The target is a serine/threonine protein kinase from Actinomycetes.

Target sequence: MPVLKSGARLGPAVAAILTGSLAMVAPANAATPASVCGSGYRVIDTHDLGGLATMYLLYNGRTNCAVTWKTQGVGTRTSTGVSLGIWGSSGPAQVDAGMFTHYAGPVKVDAPGKCIGWGGAATSTSGRSVSWNSPGPSHCG

Starting minibinder sequence: VTGELMTGEDLLKKHNEIFKKMQKEFAKIGGKIEKSPTYQKLMKQINDLWKDFFFNIDPVEDFRA

Backbone model:
Amino acid sequence: MPVLKSGARLGPAVAAILTGSLAMVAPANAATPASVCGSGYRVIDTHDLGGLATMYLLYNGRTNCAVTWKTQGVGTRTSTGVSLGIWGSSGPAQVDAGMFTHYAGPVKVDAPGKCIGWGGAATSTSGRSVSWNSPGPSHCG
Amino acid sequence: VTGELMTGEDLLKKHNEIFKKMQKEFAKIGGKIEKSPTYQKLMKQINDLWKDFFFNIDPVEDFRA
């Protein structure tokens, strides 16, 4: 009877014109802070946000990268954010924040010979938020 | 702001208004900036801004799956 479940329309034939970035990103199981930051990045610092997320600071020999990586409510949109800025320079901090399912970032600054400051925040699925900012300039080089 | 809803772009802008002042304080006193009363007040402003954003985020603007 339900013959015409439109679903059978095999949308597949549809312009699966994903000539772009189809499965470009490995499913969640491939994403890591390092992979999100890019080639050559290694974790150089972390900070736990009260069990809601882990913040990662990464470096590839030239550029600092930061992400806030959710550990609670993963897969559910909750407020998540990360910031990264340079001390000893007048350049702006980089900020990424919103209702994210897995992580905020990456944000990057090129701070050769300069110190950086970083911070982030996350919110639990019950609405409780935790935030942290580095207490002052650090990771100078 | 009226309505108090904020976007990620609003947060970026306001964060940098405060961060610029922190950069000026750093240039003025250098090390030990963590003990500067001016810096401590600015850090509180940053914390308050992020809390305000998280309670007032505009769901239409900051959606990412």

All structures and binding outcomes here are computed, not measured.

## Mutant 1: M43H

Binder M43, in helix 2, rests against target N133. With M43H in place, the target is predicted to be engaged far better than by the starting design. H43 keeps that contact, reaches target P135 and hydrogen-bonds to the N133 backbone. A ring that can both pack and hydrogen-bond probably suits this exposed stretch of main chain, though the whole binder also shifts, changing several helix 1 contacts. M43H is carried forward.

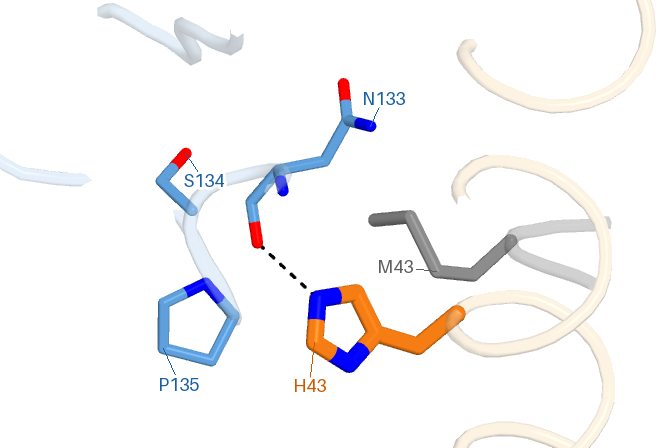
M43H beside target N133, S134 and P135, with the old side chain gray, the new one orange and target residues blue. Each close-up shows one of several predicted models, with close polar atoms joined by dashes; the text goes by what most predictions agree on, which may be fewer bonds.

## Mutant 2: I33N

Binder I33, in the loop after helix 1, lies against target P135. After I33N, the binder is expected to lose affinity relative to the best design so far. N33 trades the nonpolar contact for a hydrogen bond to the P135 backbone, which may not repay the cost of pulling an amide out of water. I33 stays.

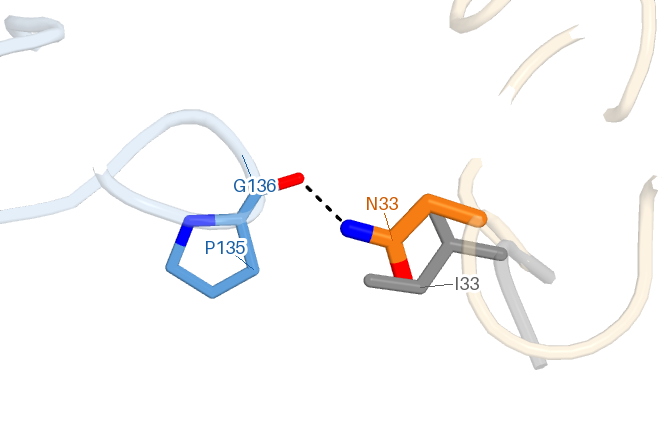
I33N with target P135 and G136.

## Mutant 3: L11V+H15D

In binder helix 1, L11 grazes target A97, while H15 lightly brushes target S83, A93 and N133. The set L11V+H15D is predicted to underperform the best design so far by a wide margin. The mutant cannot be placed reliably on the target, so its contacts are unknown. Burying the aspartate's charge is a plausible cause, but its effect cannot be separated from that of the shorter valine. Neither substitution is kept.

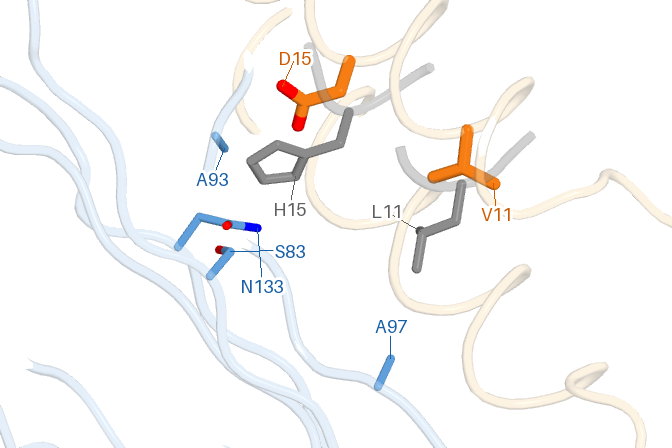
L11V+H15D with target S83, A93, A97 and N133.

## Mutant 4: Y39T

Binder Y39, in helix 2, touches target P135 and hydrogen-bonds to its backbone. With Y39T in place, modelled engagement of the target is far worse than for the best design so far. No dependable bound arrangement emerges. Threonine also has a hydroxyl, but it is probably too short to span the gap that the tyrosine ring bridges. Y39 stays.

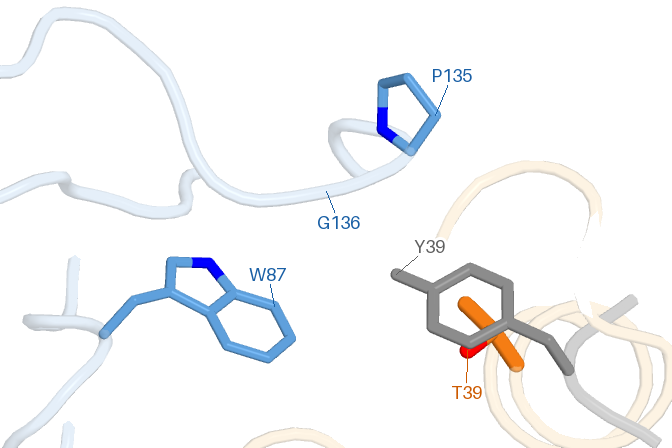
Y39T near target W87, P135 and G136.

## Mutant 5: K51I+A65R

Binder K51, in helix 2, contacts target S129, and the binder's terminal A65 makes a backbone-to-backbone hydrogen bond with target V95. After K51I+A65R, the binder shows a predicted gain in affinity over the best design so far.

I51 lies along target strand residues S129, V130 and S131. R65 forms a salt bridge with target D96, touches target Y103 and hydrogen-bonds through its backbone to target T101. Broader coverage of the strand and the charge pairing could each help, so neither gets sole credit. Both are carried forward.

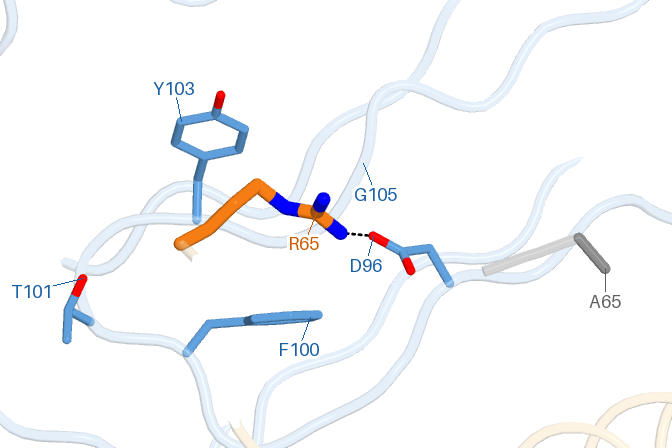
A65R with target D96, F100, T101 and Y103, the old binder superimposed on the new pose.

## Mutant 6: W50V+F63W

Binder W50, in helix 2, spreads across target G81, V82, V95, A97 and A121, and binder F63, in helix 3, touches target R77. In the predictions, W50V+F63W falls far below the best design so far. V50 reaches only A121, while W63 sits against target M99. The small target residues here offer a shallow floor for a broad ring, so losing the indole at 50 is the likelier cause, although it is not tested alone. Both substitutions are dropped.

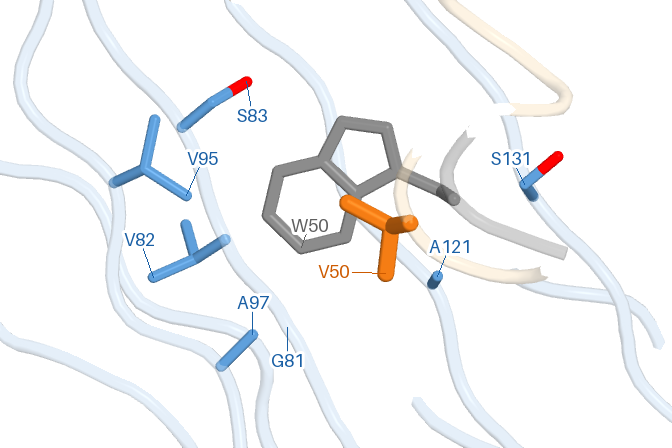
W50V over target G81, V82, S83, V95, A97, A121 and S131.

## Mutant 7: L12A

Binder L12, in helix 1, leans on target V95. With L12A in place, the target is predicted to be engaged about as well as by the best design so far. A12 still touches V95, and binder L11 now joins it there, perhaps making up for the lost bulk. L12 is retained.

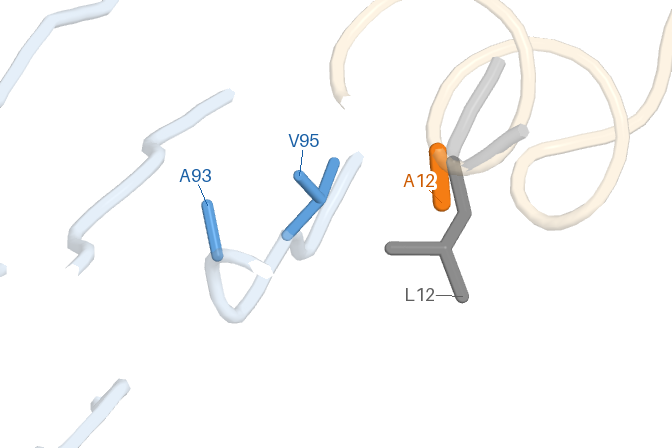
L12A beside target A93 and V95.

## Mutant 8: F26Y+F54A

Binder F26, in helix 1, contacts target W87 and P137. Binder F54, in helix 2, covers target S79, T80, A121 and A122. After F26Y+F54A, computed affinity is roughly level with the best design so far.

Y26 keeps the same partners. A54 gives up the ring's contacts and hydrogen-bonds through its backbone to S79, while binder W50 gains target S83 and G120. The substitutions may both be neutral, or their effects may cancel. The pair is not adopted.

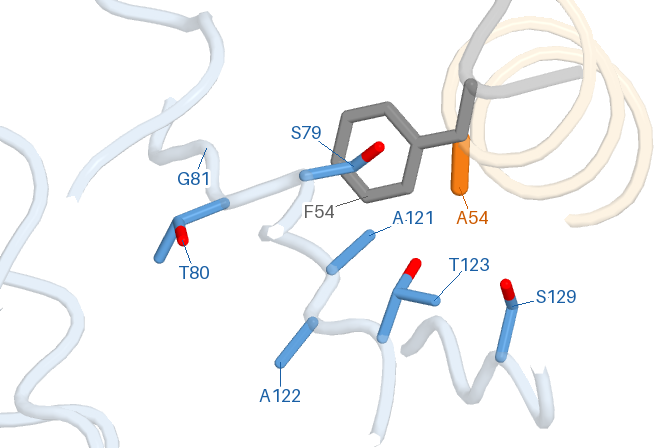
F54A with target S79, T80, A121 and A122.

## Mutant 9: G8S+D62L

Binder G8, in helix 1, has no lasting contact with the target, and binder D62, in helix 3, only skims target F100. The set G8S+D62L is predicted to outperform the best design so far.

S8 just reaches target A97, and L62 settles against target M99. Elsewhere, binder H15 gains a hydrogen bond to target S83, while binder N47 loses one to target N133. Replacing a carboxylate with leucine beside nonpolar target side chains is a reasonable explanation, but the serine may contribute too. Both are carried forward.

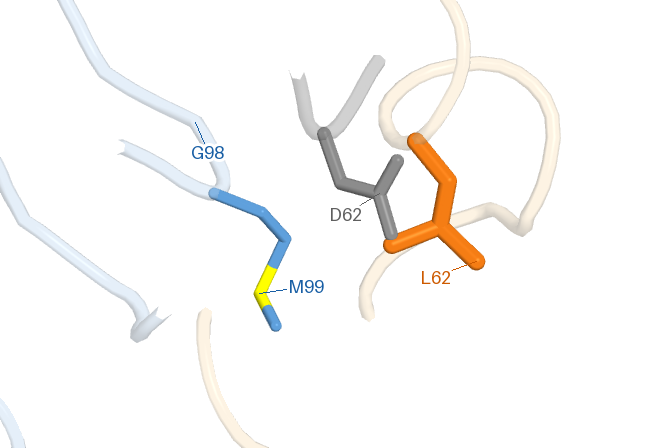
D62L next to target G98 and M99.

## Mutant 10: V60A

Binder V60, in helix 3, makes no consistent contact with the target. With V60A in place, modelled engagement is about equal to that of the best design so far. A60 also stays clear of the interface, which probably explains why trimming this side chain matters so little. V60 is retained.

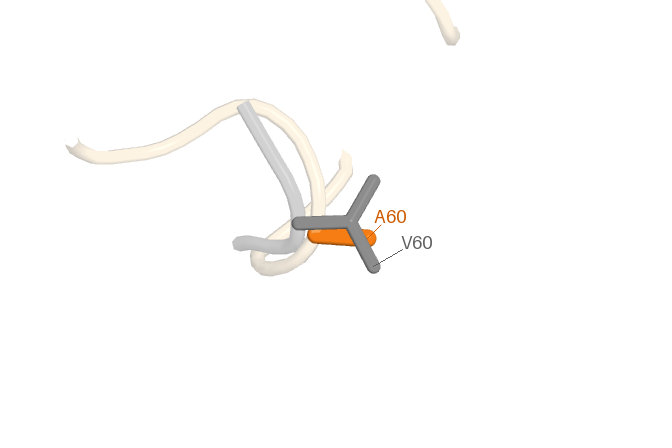
V60A, with no target residue near enough to be drawn.

## Mutant 11: S8L

Binder S8, in helix 1, makes marginal contact with target A97. After S8L, the binder is expected to have about the same affinity as the best design so far. L8 extends over target V95, D96 and A97, and binder F19 picks up target I86. The contacts do not explain why this extra packing brings no benefit. S8 stays.

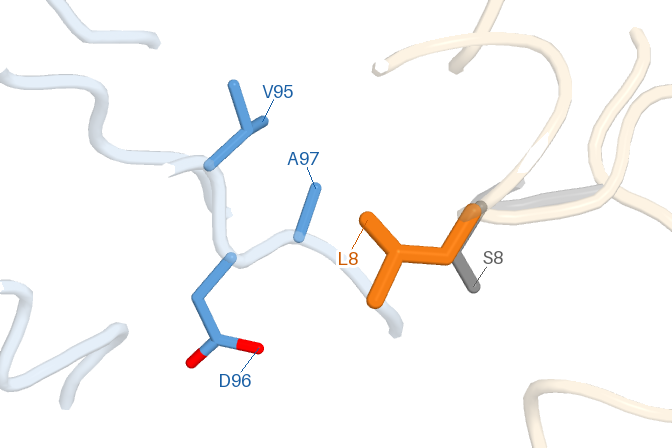
S8L alongside target V95, D96 and A97.

## Mutant 12: F19S

Binder F19, in helix 1, nestles among target G85, W87 and A93. F19S is predicted to underperform the best design so far by a large amount. S19 has no stable hold on the target, and binder H15 loses its packing and hydrogen bond with target S83. The phenyl ring likely fills the space above the glycine and beside the tryptophan, which a small polar side chain cannot do. F19 stays.

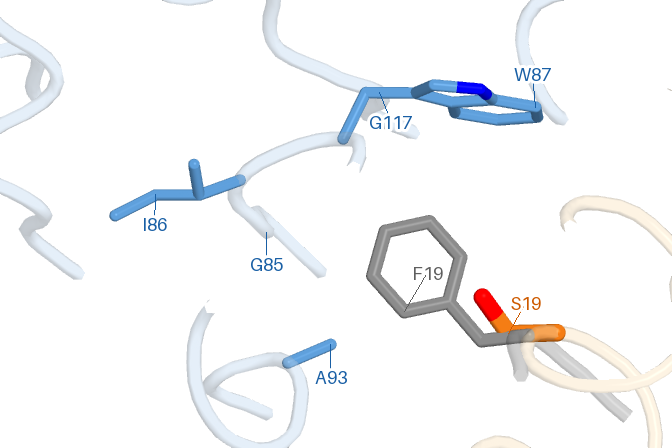
F19S among target G85, I86, W87, A93 and G117.

## Mutant 13: F26P+F53D

Binder F26, in helix 1, meets target W87 and P137, and binder F53, in helix 2, rests on target A97. With F26P+F53D in place, the target is predicted to be engaged far worse than by the best design so far. The mutant's position is too uncertain to assign contacts. Proline may distort helix 1 as well as removing an aromatic ring, and aspartate would bring charge to a nonpolar contact. Either could be responsible, and neither is kept.

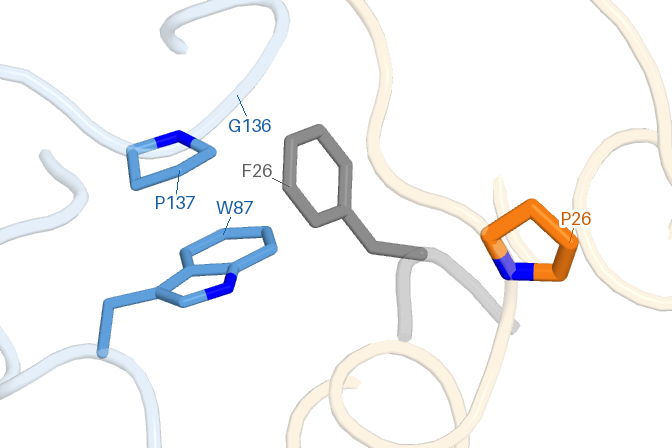
F26P with target W87, G136 and P137, the mutant superimposed on the earlier design's pose.

## Mutant 14: H15F+H43N

Binder H15, in helix 1, hydrogen-bonds to target S83 and touches target V95. Binder H43, in helix 2, bonds to the target backbone at N133 and S134 and lies against P135. After H15F+H43N, the binder shows a large predicted loss in affinity relative to the best design so far.

F15 contacts target S83, A93 and V95, and N43 contacts target N133, but the hydrogen bonds of both histidines are gone. Binder Y39 also loses its bond to target P135, and binder I33 leaves that proline. The lost polar anchoring probably matters, though the share of each position is unresolved. Both histidines stay.

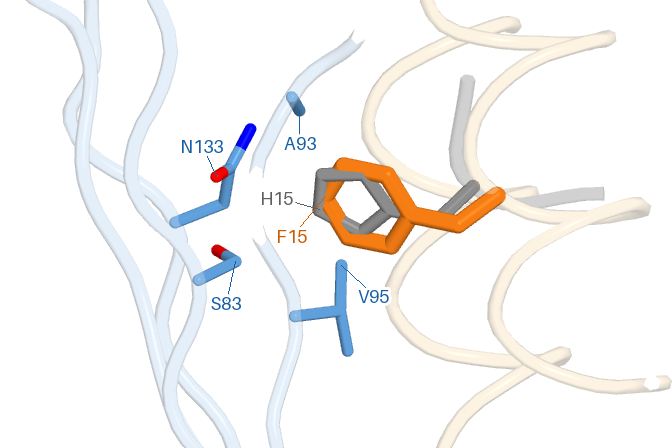
H15F with target S83, A93, V95 and N133.

## Mutant 15: F54A

Binder F54, in helix 2, still covers target S79, T80, A121 and A122, and this time it is substituted alone. F54A is predicted to outperform the best design so far. A54 only brushes target S79, T123 and S129, but binder I51 regains target V130 and binder F53 reaches target G98.

Removing the ring may let its neighbours settle more closely. The even result in mutant 8 could reflect an offsetting cost of F26Y or the absence of G8S+D62L. F54A is carried forward.

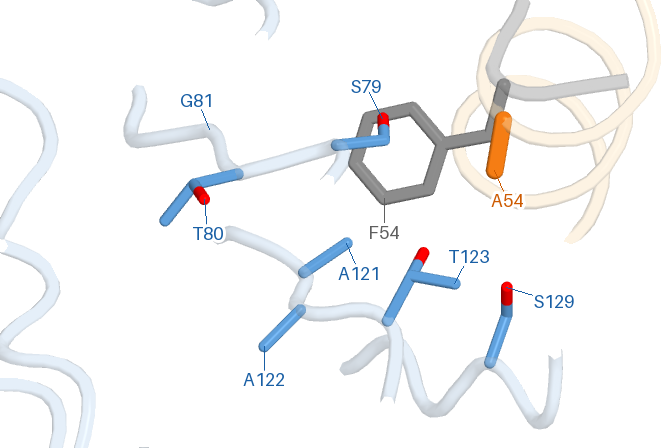
F54A with target S79, T80, A121, A122, T123 and S129.

## Mutant 16: F53M

Binder F53, in helix 2, lies over target A97 and G98. With F53M in place, computed engagement of the target is worse than for the best design so far. M53 keeps A97 but exchanges G98 for target T80. A flat, rigid ring probably covers these small residues better than a flexible chain does. F53 stays.

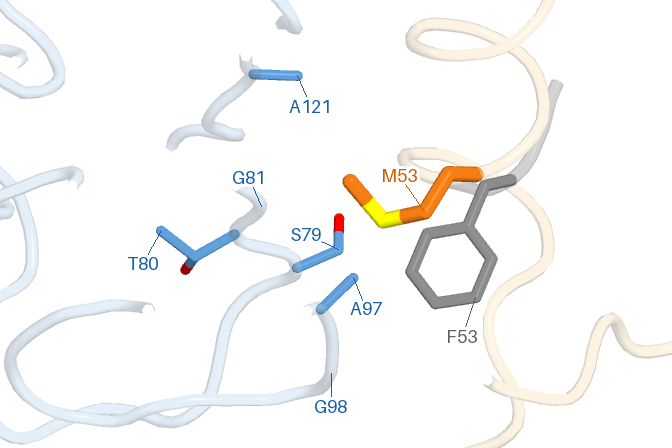
F53M near target S79, T80, A97 and G98.

## Mutant 17: H15Y+N16L

In binder helix 1, H15 hydrogen-bonds to target S83 and touches target V95, while N16 contacts target P92 and A93 and bonds to the A93 backbone. After H15Y+N16L, predicted affinity is about on a par with the best design so far.

Y15 hydrogen-bonds to target S83 and N133 and lies against target A93 and V95. L16 touches only A93, without the backbone bond. A gain at 15 may balance a loss at 16, or both may be neutral. The pair is not adopted.

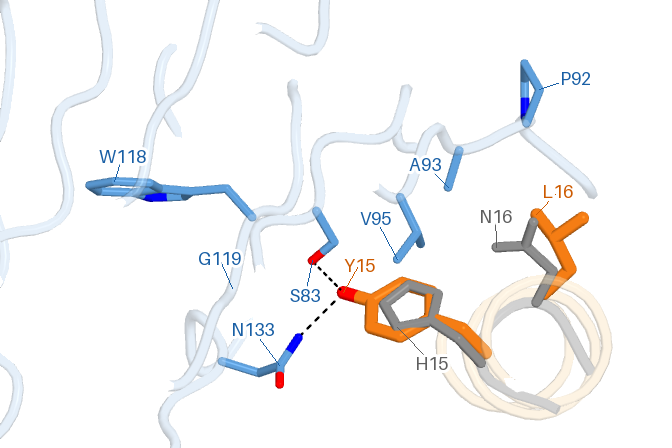
H15Y+N16L with target S83, P92, A93, V95 and N133.

## The best design

The best design overall is mutant 15, which carries G8S+M43H+K51I+F54A+D62L+A65R. Its interface is modelled with confidence, and it is predicted to bind far better than the starting design.

Final sequence: VTGELMTSEDLLKKHNEIFKKMQKEFAKIGGKIEKSPTYQKLHKQINDLWIDFAFNIDPVELFRR

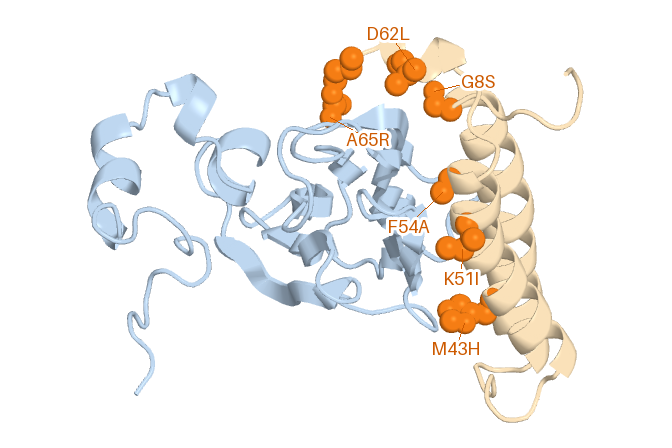
The whole final complex, with the target pale blue, the binder pale orange and the side chains that differ from the start as orange spheres.

## What this target wants

The predictions favor aromatic rings laid over the target's small strand residues: binder F19 on target G85 beside W87, binder F53 on target A97 and G98, and probably binder W50 across target G81, G120 and A121. Binder F26 adds a ring against target W87 and P137.

Along target N133 to P135, they favor side chains that reach the backbone and hydrogen-bond to it, namely binder H43 and Y39, with nonpolar I33 against the proline. Binder position 15 appears to suit a ring that can bond to target S83, either histidine or tyrosine, though it is only ever varied in pairs.

Paired substitutions also support nonpolar binder residues at 51, along target S129 to S131, and at 62, against target M99, plus an arginine at 65 opposite target D96. Binder position 54 does better as alanine than as phenylalanine in the final setting, while 8, 12 and 60 tolerate the single substitutions tried.

The predictions disfavor shrinking binder F19 or Y39, making I33 polar, or replacing F53 with methionine. On the less direct evidence of pairs, they also argue against valine at 50, proline at 26, aspartate at 15 or 53, and giving up the hydrogen bonds at 15 and 43 together.